User: What is the target here, and where does this antibody Fv sit on it?

Target: MKTRAIVLFAHGARDPRWAEPFNKITERLQSVLIDEEVRLCFLELMKPSLTDTVADIAYLGFKEITIVPLFMAQGGHLREDLPKILAQLREHHPEVKFHQTSAIGDAPELLDAIAQWVINTTRS

Starting design: VH: EVQLQQSGAELVRPGALVKLSCKASGFRRTFAAIHWVKQRPEQGLEWIGRIYTGYGDIIYDPKFQGKASITADTSSNTAYLQLSSLTSEDTAVYYCARNEDYDSDYRFDYWGQGTSVTVSS VL: DIQMTQSPASLSVSVGETVTITCRASENLDAWVAWYQQKQGKSPQLLVYAADILEDGVPSRFSGSGSGTQYSLKINSLQSEDFGNYYCQHFRSSNLLTFGGGTKLEIK

Predicted complex (target, then binder):
Amino acid sequence: MKTRAIVLFAHGARDPRWAEPFNKITERLQSVLIDEEVRLCFLELMKPSLTDTVADIAYLGFKEITIVPLFMAQGGHLREDLPKILAQLREHHPEVKFHQTSAIGDAPELLDAIAQWVINTTRS
Amino acid sequence: EVQLQQSGAELVRPGALVKLSCKASGFRRTFAAIHWVKQRPEQGLEWIGRIYTGYGDIIYDPKFQGKASITADTSSNTAYLQLSSLTSEDTAVYYCARNEDYDSDYRFDYWGQGTSVTVSS
Amino acid sequence: DIQMTQSPASLSVSVGETVTITCRASENLDAWVAWYQQKQGKSPQLLVYAADILEDGVPSRFSGSGSGTQYSLKINSLQSEDFGNYYCQHFRSSNLLTFGGGTKLEIK
């Protein structure tokens, strides 16, 4: 019985192949997180949007949504745009508890993993 | 057991109206794009239009404006295609198709079995 | 409206041969292209999406390629079960989708 949802939020691009690594991340997470719903959505150029994704999850009766920005840096638009989007989502879905993580590029353990991957790849 | 189950074959008279159904079952997501595709005997595939369920956002190919009406009932996970003023040109198999929500609307992962509509004079 | 021209319209080939089917579009599709196989009396089945990504479960003898206005589906070492019709589809715009005219693949 699922009560929580994790929403992976990525930028989007004109070329559909841009999304393939994110699709793979989503599938890996869903295979491990049996008790949570894992979704992928986009800021622009690709579907589904964050707004549409949240609407579907709320319709399905989920009460807790955690939004995970899959950006290396937050940038000006993410810092300004995401808070506005979240404010609107909270207004339209008052029964849903929204959490937001930092962007993936701010996670120390991920930065360490990236650095180690670079070391391993360039030293062989 | 993820599937799109379409309604049964229709034999109808010219000028009549028919309403076809497409029921989705086993999908994780309620809001999705449901597409309708026409295939006349020994002919290729023609995209009719789609509805994004939940919001009711509908787009038609201009060739089907006024001919086709797409609707959906989100509570029953069923999309509908209504065809009006039927002629012999409407004799075809009609398919519904859907993608998974997280992949975007750029492919049809799942297809219904097709509904044959025969317009006989 | 994006026009799609699929060629050839039909092919007669032997098992083991390599086949290439081409779609040309009236404008840039940015790799928003899918390829479907349809066997007699059956629903279409997805083979390739995003121009060159193979759908899970589809044999590796199928491959897609292309960019801009021209895209291709290649079948290496054709098998007897590969006969049927093949369609390309563009879906770059959220508004309108178009199928190519189709290619009938027959055994020689």
């Amino acid at each position: 019985m699922k009560t929580r949802a994790i929403v992976l939020f990525a930028h989007g691009a004109r070329d559909p192949r841009w999304a393939e690594p994110f699709n793979k991340i989503t599938e890996r997470l869903q295979s491990v997180l049996i008790d949570e719903e894992v979704r992928l959505c986009f800021l622009e150029l690709m579907k589904p949007s964050l707004t549409d994704t949240v609407a579907d999850i709320a319709y399905l009766g989920f009460k807790e949504i955690t939004i995970v920005p899959l950006f290396m840096a937050q940038g000006g638009h993410l810092r300004e745009d995401l808070p506005k989007i979240l404010a609107q989502l909270r207004e339209h879905h008052p029964e849903v508890k929204f959490h937001q993580t930092s962007a993936i590029g701010d996670a120390p353990e991920l930065l360490d993993a990236i650095a180690q991957w670079v070391i391993n790849t360039t030293r062989s | 057991e993820v599937q799109l189950q379409q309604s049964g074959a229709e034999l109808v008279r010219p000028g009549a109206l028919v309403k076809l159904s497409c029921k989705a079952s086993g999908f994780r997501r309620t809001f999705a794009a449901i597409h309708w595709v026409k295939q006349r005997p020994e002919q290729g595939l023609e995209w009719i239009g789609r509805i994004y369920t939940g919001y009711g956002d509908i787009i038609y190919d201009p060739k089907f404006q006024g001919k086709a009406s797409i609707t959906a009932d989100t509570s029953s996970n069923t999309a509908y295609l209504q065809l009006s003023s039927l002629t012999s040109e409407d004799t075809a198999v009609y398919y519904c198709a859907r993608n998974e929500d997280y992949d975007s609307d750029y492919r049809f992962d799942y297809w219904g079995q097709g509904t044959s509509v025969t317009v006989s004079s | 409206d994006i026009q799609m021209t699929q060629s050839p319209a039909s092919l007669s080939v032997s098992v083991g041969e390599t086949v290439t089917i081409t779609c040309r579009a009236s404008e840039n599709l940015d790799a928003w292209v899918a390829w479907y196989q349809q066997k007699q009396g059956k629903s279409p089945q997805l083979l390739v999406y995003a121009a060159d990504i193979l759908e899970d479960g589809v044999p590796s003898r199928f491959s897609g390629s292309g960019s801009g206005t021209q895209y291709s589906l290649k079948i290496n070492s054709l098998q007897s079960e590969d006969f049927g019709n093949y369609y390309c589809q563009h879906f770059r715009s959220s508004n309108l989708l178009t199928f190519g005219g189709g290619t009938k693949l027959e055994i020689k």

Model: The target is sirohydrochlorin cobaltochelatase from Betaproteobacteria. The light chain sits near R14, P16, R17 and E20, while the heavy chain meets the strand around R39 and the helix carrying D56 and Y59. All structures and outcomes here are computed predictions, untested by experiment. H: and L: mark heavy and light chain residues, numbered sequentially along each chain; target residues have no prefix.

User: In CDR-H1, H:R29 lies against R39, despite their shared positive charge. Is the H:R29K candidate predicted to bind worse than the starting design?

Model: Yes, far worse, and no reliable pose emerges. Lysine keeps the charge, so arginine's flat guanidinium group, which can stack on another arginine, may be what matters. The starting design stays.

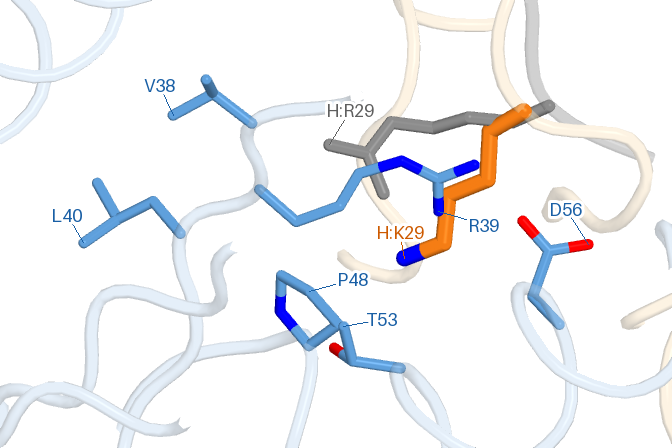
H:R29K near R39, with the old side chain gray, the new one orange and target residues blue. These views use one predicted model apiece and draw its polar contacts as dashes; the text counts only contacts that most of the models share.

User: H:F31 rests on A55, D56 and Y59, and H:Y55 on D52 and A55. H:Y102 hydrogen-bonds to E27, and H:S104 grazes K47. Which way do H:F31I, H:Y55D, H:Y102E and H:S104L together shift affinity?

Model: Downward; predicted affinity drops sharply, with no dependable pose, so the swaps are discarded. Three aromatic rings go and two acids arrive near acidic target residues. Either change could hurt, but no single swap can be blamed.

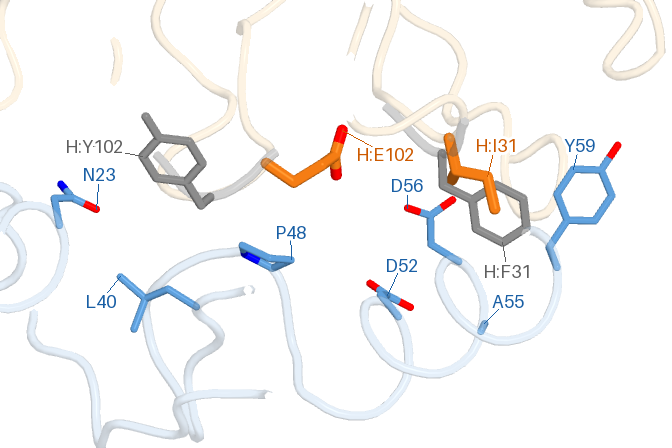
H:Y102E and H:F31I, with N23, A55, D56 and Y59.

User: Take H:Y55R alone, replacing the CDR-H2 tyrosine that touches D52 and A55. Would this candidate be preferred over the starting design?

Model: Yes, it is predicted to bind better and becomes the best design so far. The arginine forms salt bridges with D52 and D56, hydrogen-bonds to the D52 backbone and lies against A55 and D56, although H:T74 loses contact with Y59. A positive charge probably suits this acidic helix face.

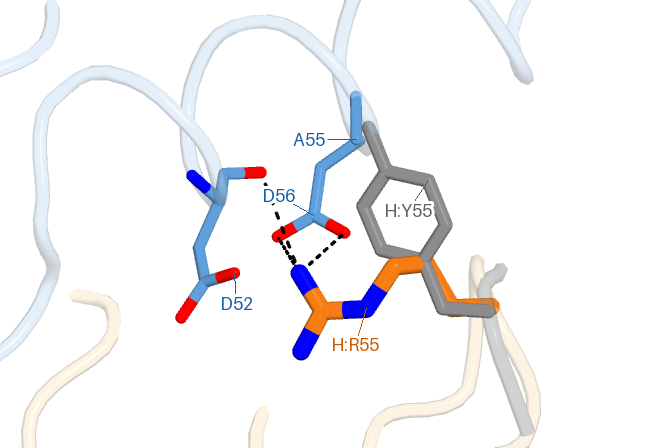
H:Y55R beside D52, A55 and D56.

User: L:W32 hydrogen-bonds to the R14 backbone and covers P16 and M46. H:G54 just brushes Y59, while H:F108 and L:L97 have no lasting target contact. Is a candidate with H:G54P, H:F108L, L:W32Y and L:L97I worse than the best design so far?

Model: Yes, predicted binding is far worse, and it is set aside. Its placement is uncertain. Tyrosine may not replace the broad tryptophan ring, or proline may distort CDR-H2, but the effects cannot be separated.

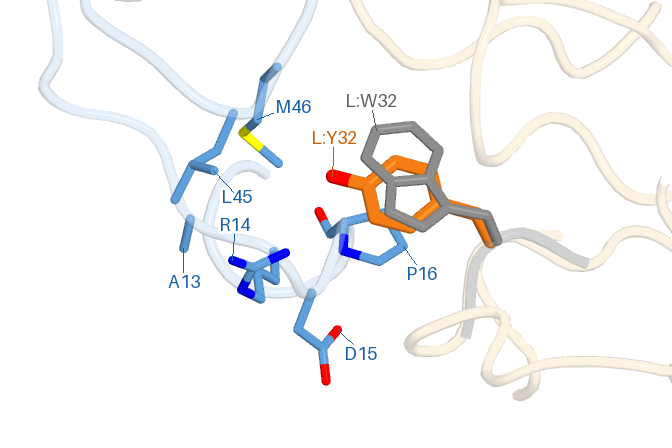
L:W32Y near R14, P16 and M46.

User: In CDR-H3, H:Y102 now leans on N23. Predict the direction in which H:Y102W shifts affinity.

Model: Downward; a large drop is expected, so tyrosine stays. There is no trustworthy pose to inspect, though the larger ring may fit poorly in these surroundings.

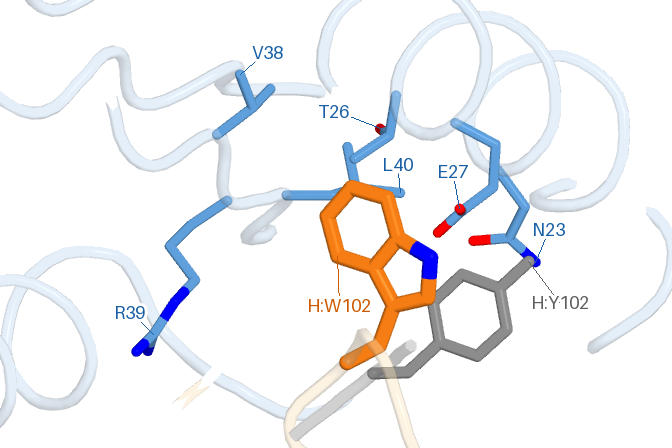
H:Y102W near N23, T26 and E27.

User: H:F31 in CDR-H1 currently touches R39, D56 and L60. Would H:F31Y be preferred for engaging the target?

Model: No, the best design so far is predicted to bind far better and is retained. The candidate finds no convincing pose. Perhaps the added hydroxyl cannot be accommodated as the loop sits in this design.

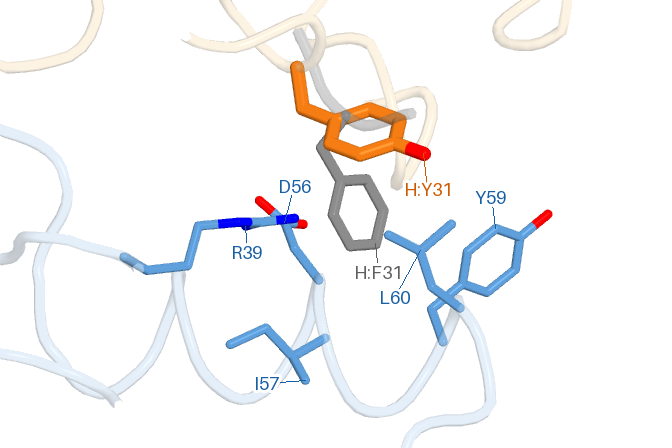
H:F31Y among R39, D56 and L60.

User: L:A31 in CDR-L1 sits against P16. Is the L:A31P candidate worse at binding?

Model: Yes, far worse in the prediction, so alanine remains. No clear pose results. Proline restricts the backbone and removes its amide hydrogen, which could disturb the loop that also carries L:W32.

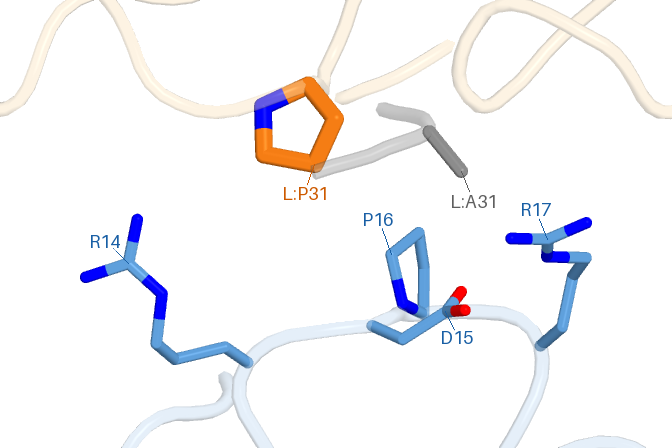
L:A31P beside R14, D15, P16 and R17.

User: H:R29 lies on R39, and H:D101 is near the like-charged E27. Framework residue L:Y49 hydrogen-bonds to E20, and L:I53 touches R17 and E20. Which way do H:R29Y, H:D101Y, L:Y49M and L:I53R move affinity?

Model: Downward; computed affinity falls steeply, and none is kept. Without a reliable pose the cause is open, but methionine cannot reproduce the tyrosine's hydrogen bond, and the new arginine might be repelled by R17.

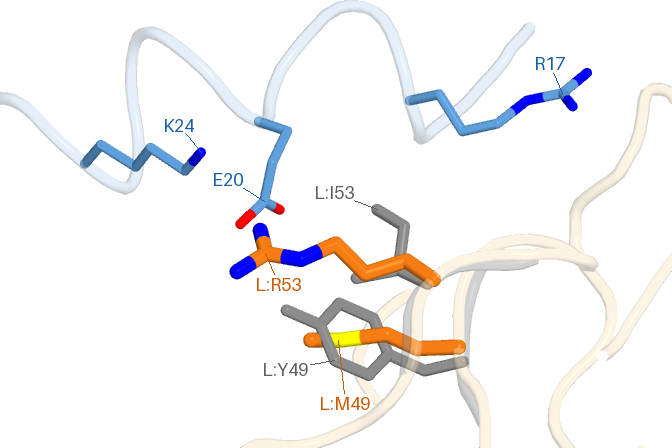
L:I53R and L:Y49M, with R17, E20 and K24.

User: L:S93 in CDR-L3 makes no consistent target contact. Would L:S93F be preferred over the best design so far?

Model: No, the serine version is expected to bind far better and stays. The candidate cannot be placed with confidence, and the contacts don't explain the loss.

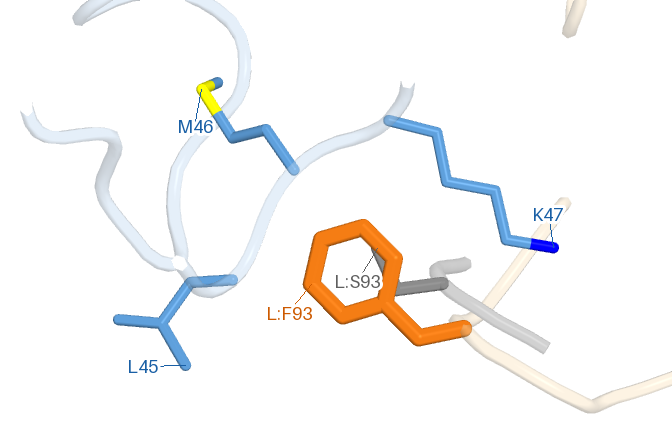
L:S93F near L45, M46 and K47.

User: H:G54 skims Y59, H:E100 has no persistent contact, H:Y102 touches N23, and L:D52 forms a salt bridge with R17. Is a candidate combining H:G54L, H:E100K, H:Y102W and L:D52S worse at binding?

Model: No, it is predicted to be better, and all four swaps carry forward. H:L54 nestles against D56, Y59 and L60, H:W102 meets E27, and L:S52 hydrogen-bonds to R17. H:K100 makes no steady contact, while H:R55 loses its D52 salt bridge and its packing against D56.

Leucine plausibly fills space along the helix, but no swap can be credited individually. H:Y102W alone is strongly unfavorable in the earlier design, so its cost is either outweighed or altered here.

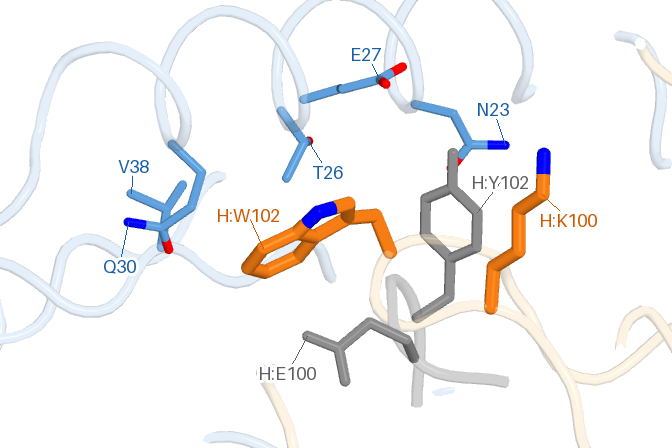
H:Y102W and H:E100K, with N23, E27 and Q30.

User: In this new design, H:F31 touches only L60. Predict the direction in which H:F31Y shifts affinity here.

Model: Upward; affinity is predicted to rise, and the swap joins the best design so far. Tyrosine keeps the L60 contact and adds hydrogen bonds to E37 and R39, while H:Y106 leaves P16. The same swap does badly before the four latest changes, which suggests that they position the ring so its hydroxyl can find partners.

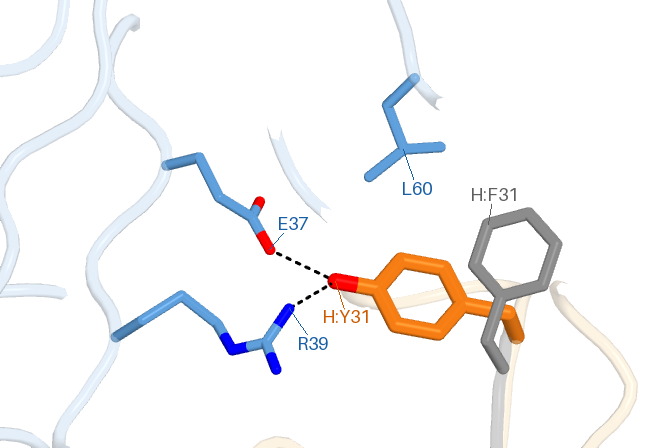
H:F31Y with E37, R39 and L60.

User: H:L54 contacts D56, Y59 and L60. H:D103 forms a salt bridge with R39 and touches P48. L:W32 still engages R14, P16 and M46, and L:E55 has no regular contact. Would H:L54I, H:D103T, L:W32Y and L:E55A together be preferred?

Model: No, the best design so far has better modelled binding and stands. H:I54 misses Y59, and L:Y32 keeps only P16. H:T103 trades its former contacts for a hydrogen bond to N23 and packing with L40 and F42, while H:Y106 regains P16. The losses probably outweigh the gains, though their individual shares are unknown.

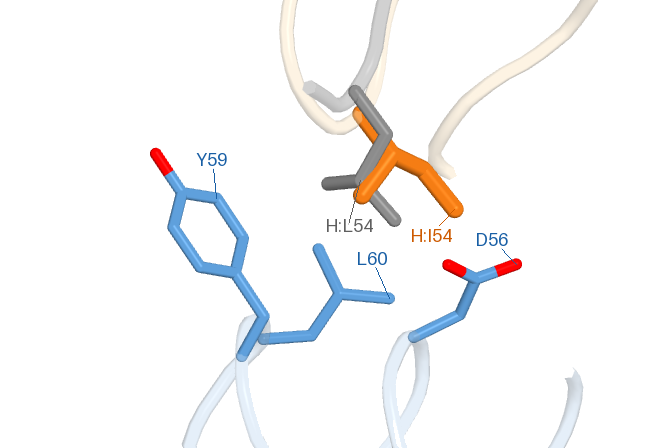
H:L54I beside D56, Y59 and L60.

User: H:F108 in CDR-H3 has no stable contact with the target. Is H:F108L alone worse at binding?

Model: No, the two are predicted to be comparable, and phenylalanine is retained. Leucine doesn't engage the target either, which may be why this hydrophobic replacement is tolerated.

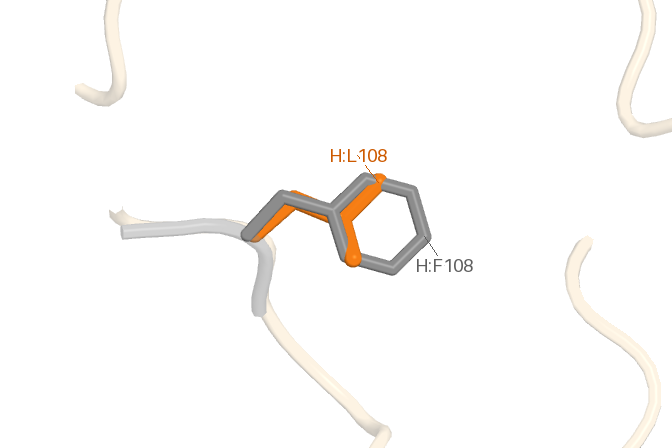
H:F108L, with no target residue close enough to be drawn.

User: L:N95 in CDR-L3 also lacks a steady target contact. Which way does L:N95Y shift affinity?

Model: Downward; the predicted drop is large, so asparagine stays. Tyrosine does reach K47, but that contact doesn't account for the result. Touching more of the target is not necessarily an improvement.

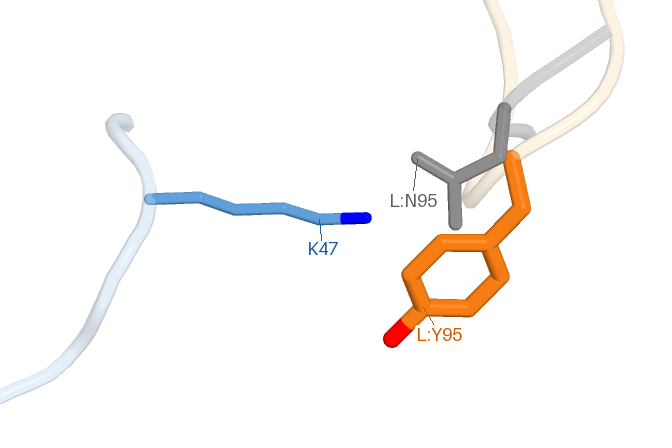
L:N95Y beside K47.

User: Back in CDR-H2, H:L54 lies against D56, Y59 and L60. Would H:L54Y be preferred?

Model: No, the leucine version is computed to bind far better and is kept. Tyrosine yields no credible pose; its longer, rigid ring may be too large for the space beside the helix.

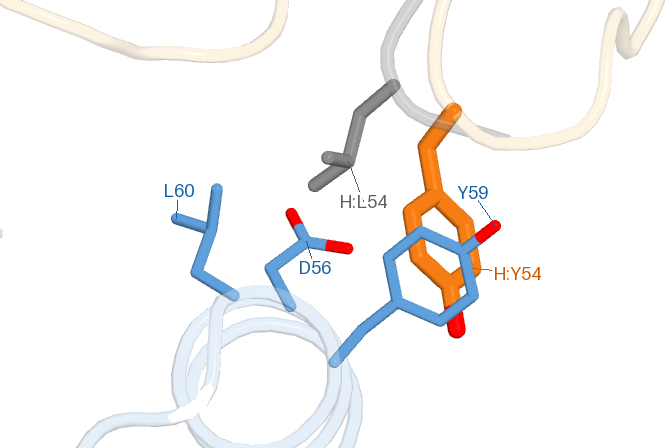
H:L54Y near D56, Y59 and L60.

User: L:D30 touches R14, L:Y49 hydrogen-bonds to E20, L:A50 meets P16, and L:I53 spans R17 and E20. Is a candidate with L:D30E, L:Y49N, L:A50V and L:I53M worse at binding?

Model: Yes, it is predicted to be far worse and is dropped. L:E30 still touches R14, and L:V50 reaches both P16 and R17, but L:N49 hardly reaches E20 and L:M53 loses R17. The missing hydrogen bond to E20 is a plausible cause, though it isn't isolated.

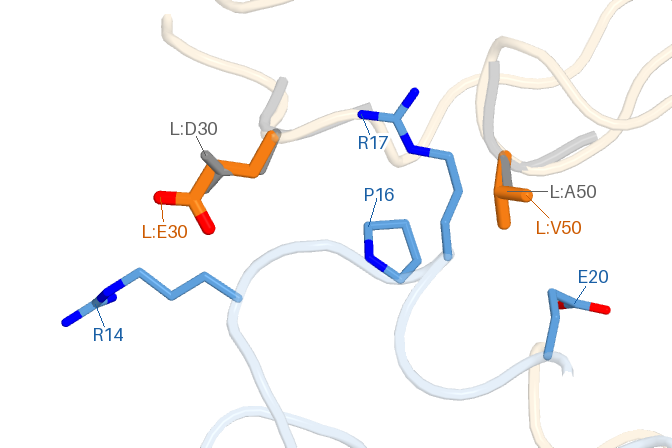
L:D30E and L:A50V, with R14, P16, R17 and E20.

User: Which design is best overall?

Model: The one carrying H:F31Y, H:G54L, H:Y55R, H:E100K, H:Y102W and L:D52S. It is predicted to bind far better than the start, with moderate confidence in its modelled interface.

Final design: VH: EVQLQQSGAELVRPGALVKLSCKASGFRRTYAAIHWVKQRPEQGLEWIGRIYTLRGDIIYDPKFQGKASITADTSSNTAYLQLSSLTSEDTAVYYCARNKDWDSDYRFDYWGQGTSVTVSS VL: DIQMTQSPASLSVSVGETVTITCRASENLDAWVAWYQQKQGKSPQLLVYAASILEDGVPSRFSGSGSGTQYSLKINSLQSEDFGNYYCQHFRSSNLLTFGGGTKLEIK

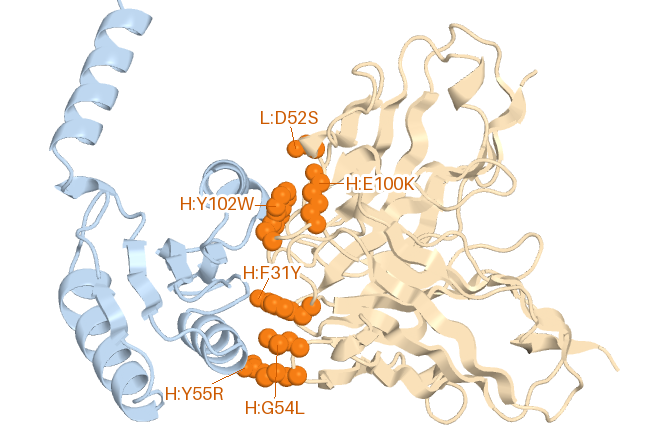
The whole final complex, with the target pale blue, the binder pale orange and side chains that differ from the start as orange spheres.

User: What does this target want from a binder?

Model: Along the helix carrying D56, Y59 and L60, the predictions favor a positive charge at H:R55, a hydrogen bond from H:Y52 and an aliphatic side chain at H:L54, though that leucine arrives as part of a group. At the strand, they favor H:R29 pairing with E37, H:D103 pairing with R39, and H:Y31 hydrogen-bonding to both. That tyrosine helps only in the later design.

On the light chain, they favor keeping the broad L:W32 ring and the small L:A31 and L:A50 around P16. L:Y49 and L:S52 supply hydroxyls for E20 and R17 respectively, with L:I53 lying across both. Most of this evidence comes from combined swaps.

The predictions argue against lysine at H:29, tyrosine at H:54, proline at L:31 and the aromatic swaps L:S93F and L:N95Y. Adding acids beside the acidic helix also looks unfavorable, though less certainly.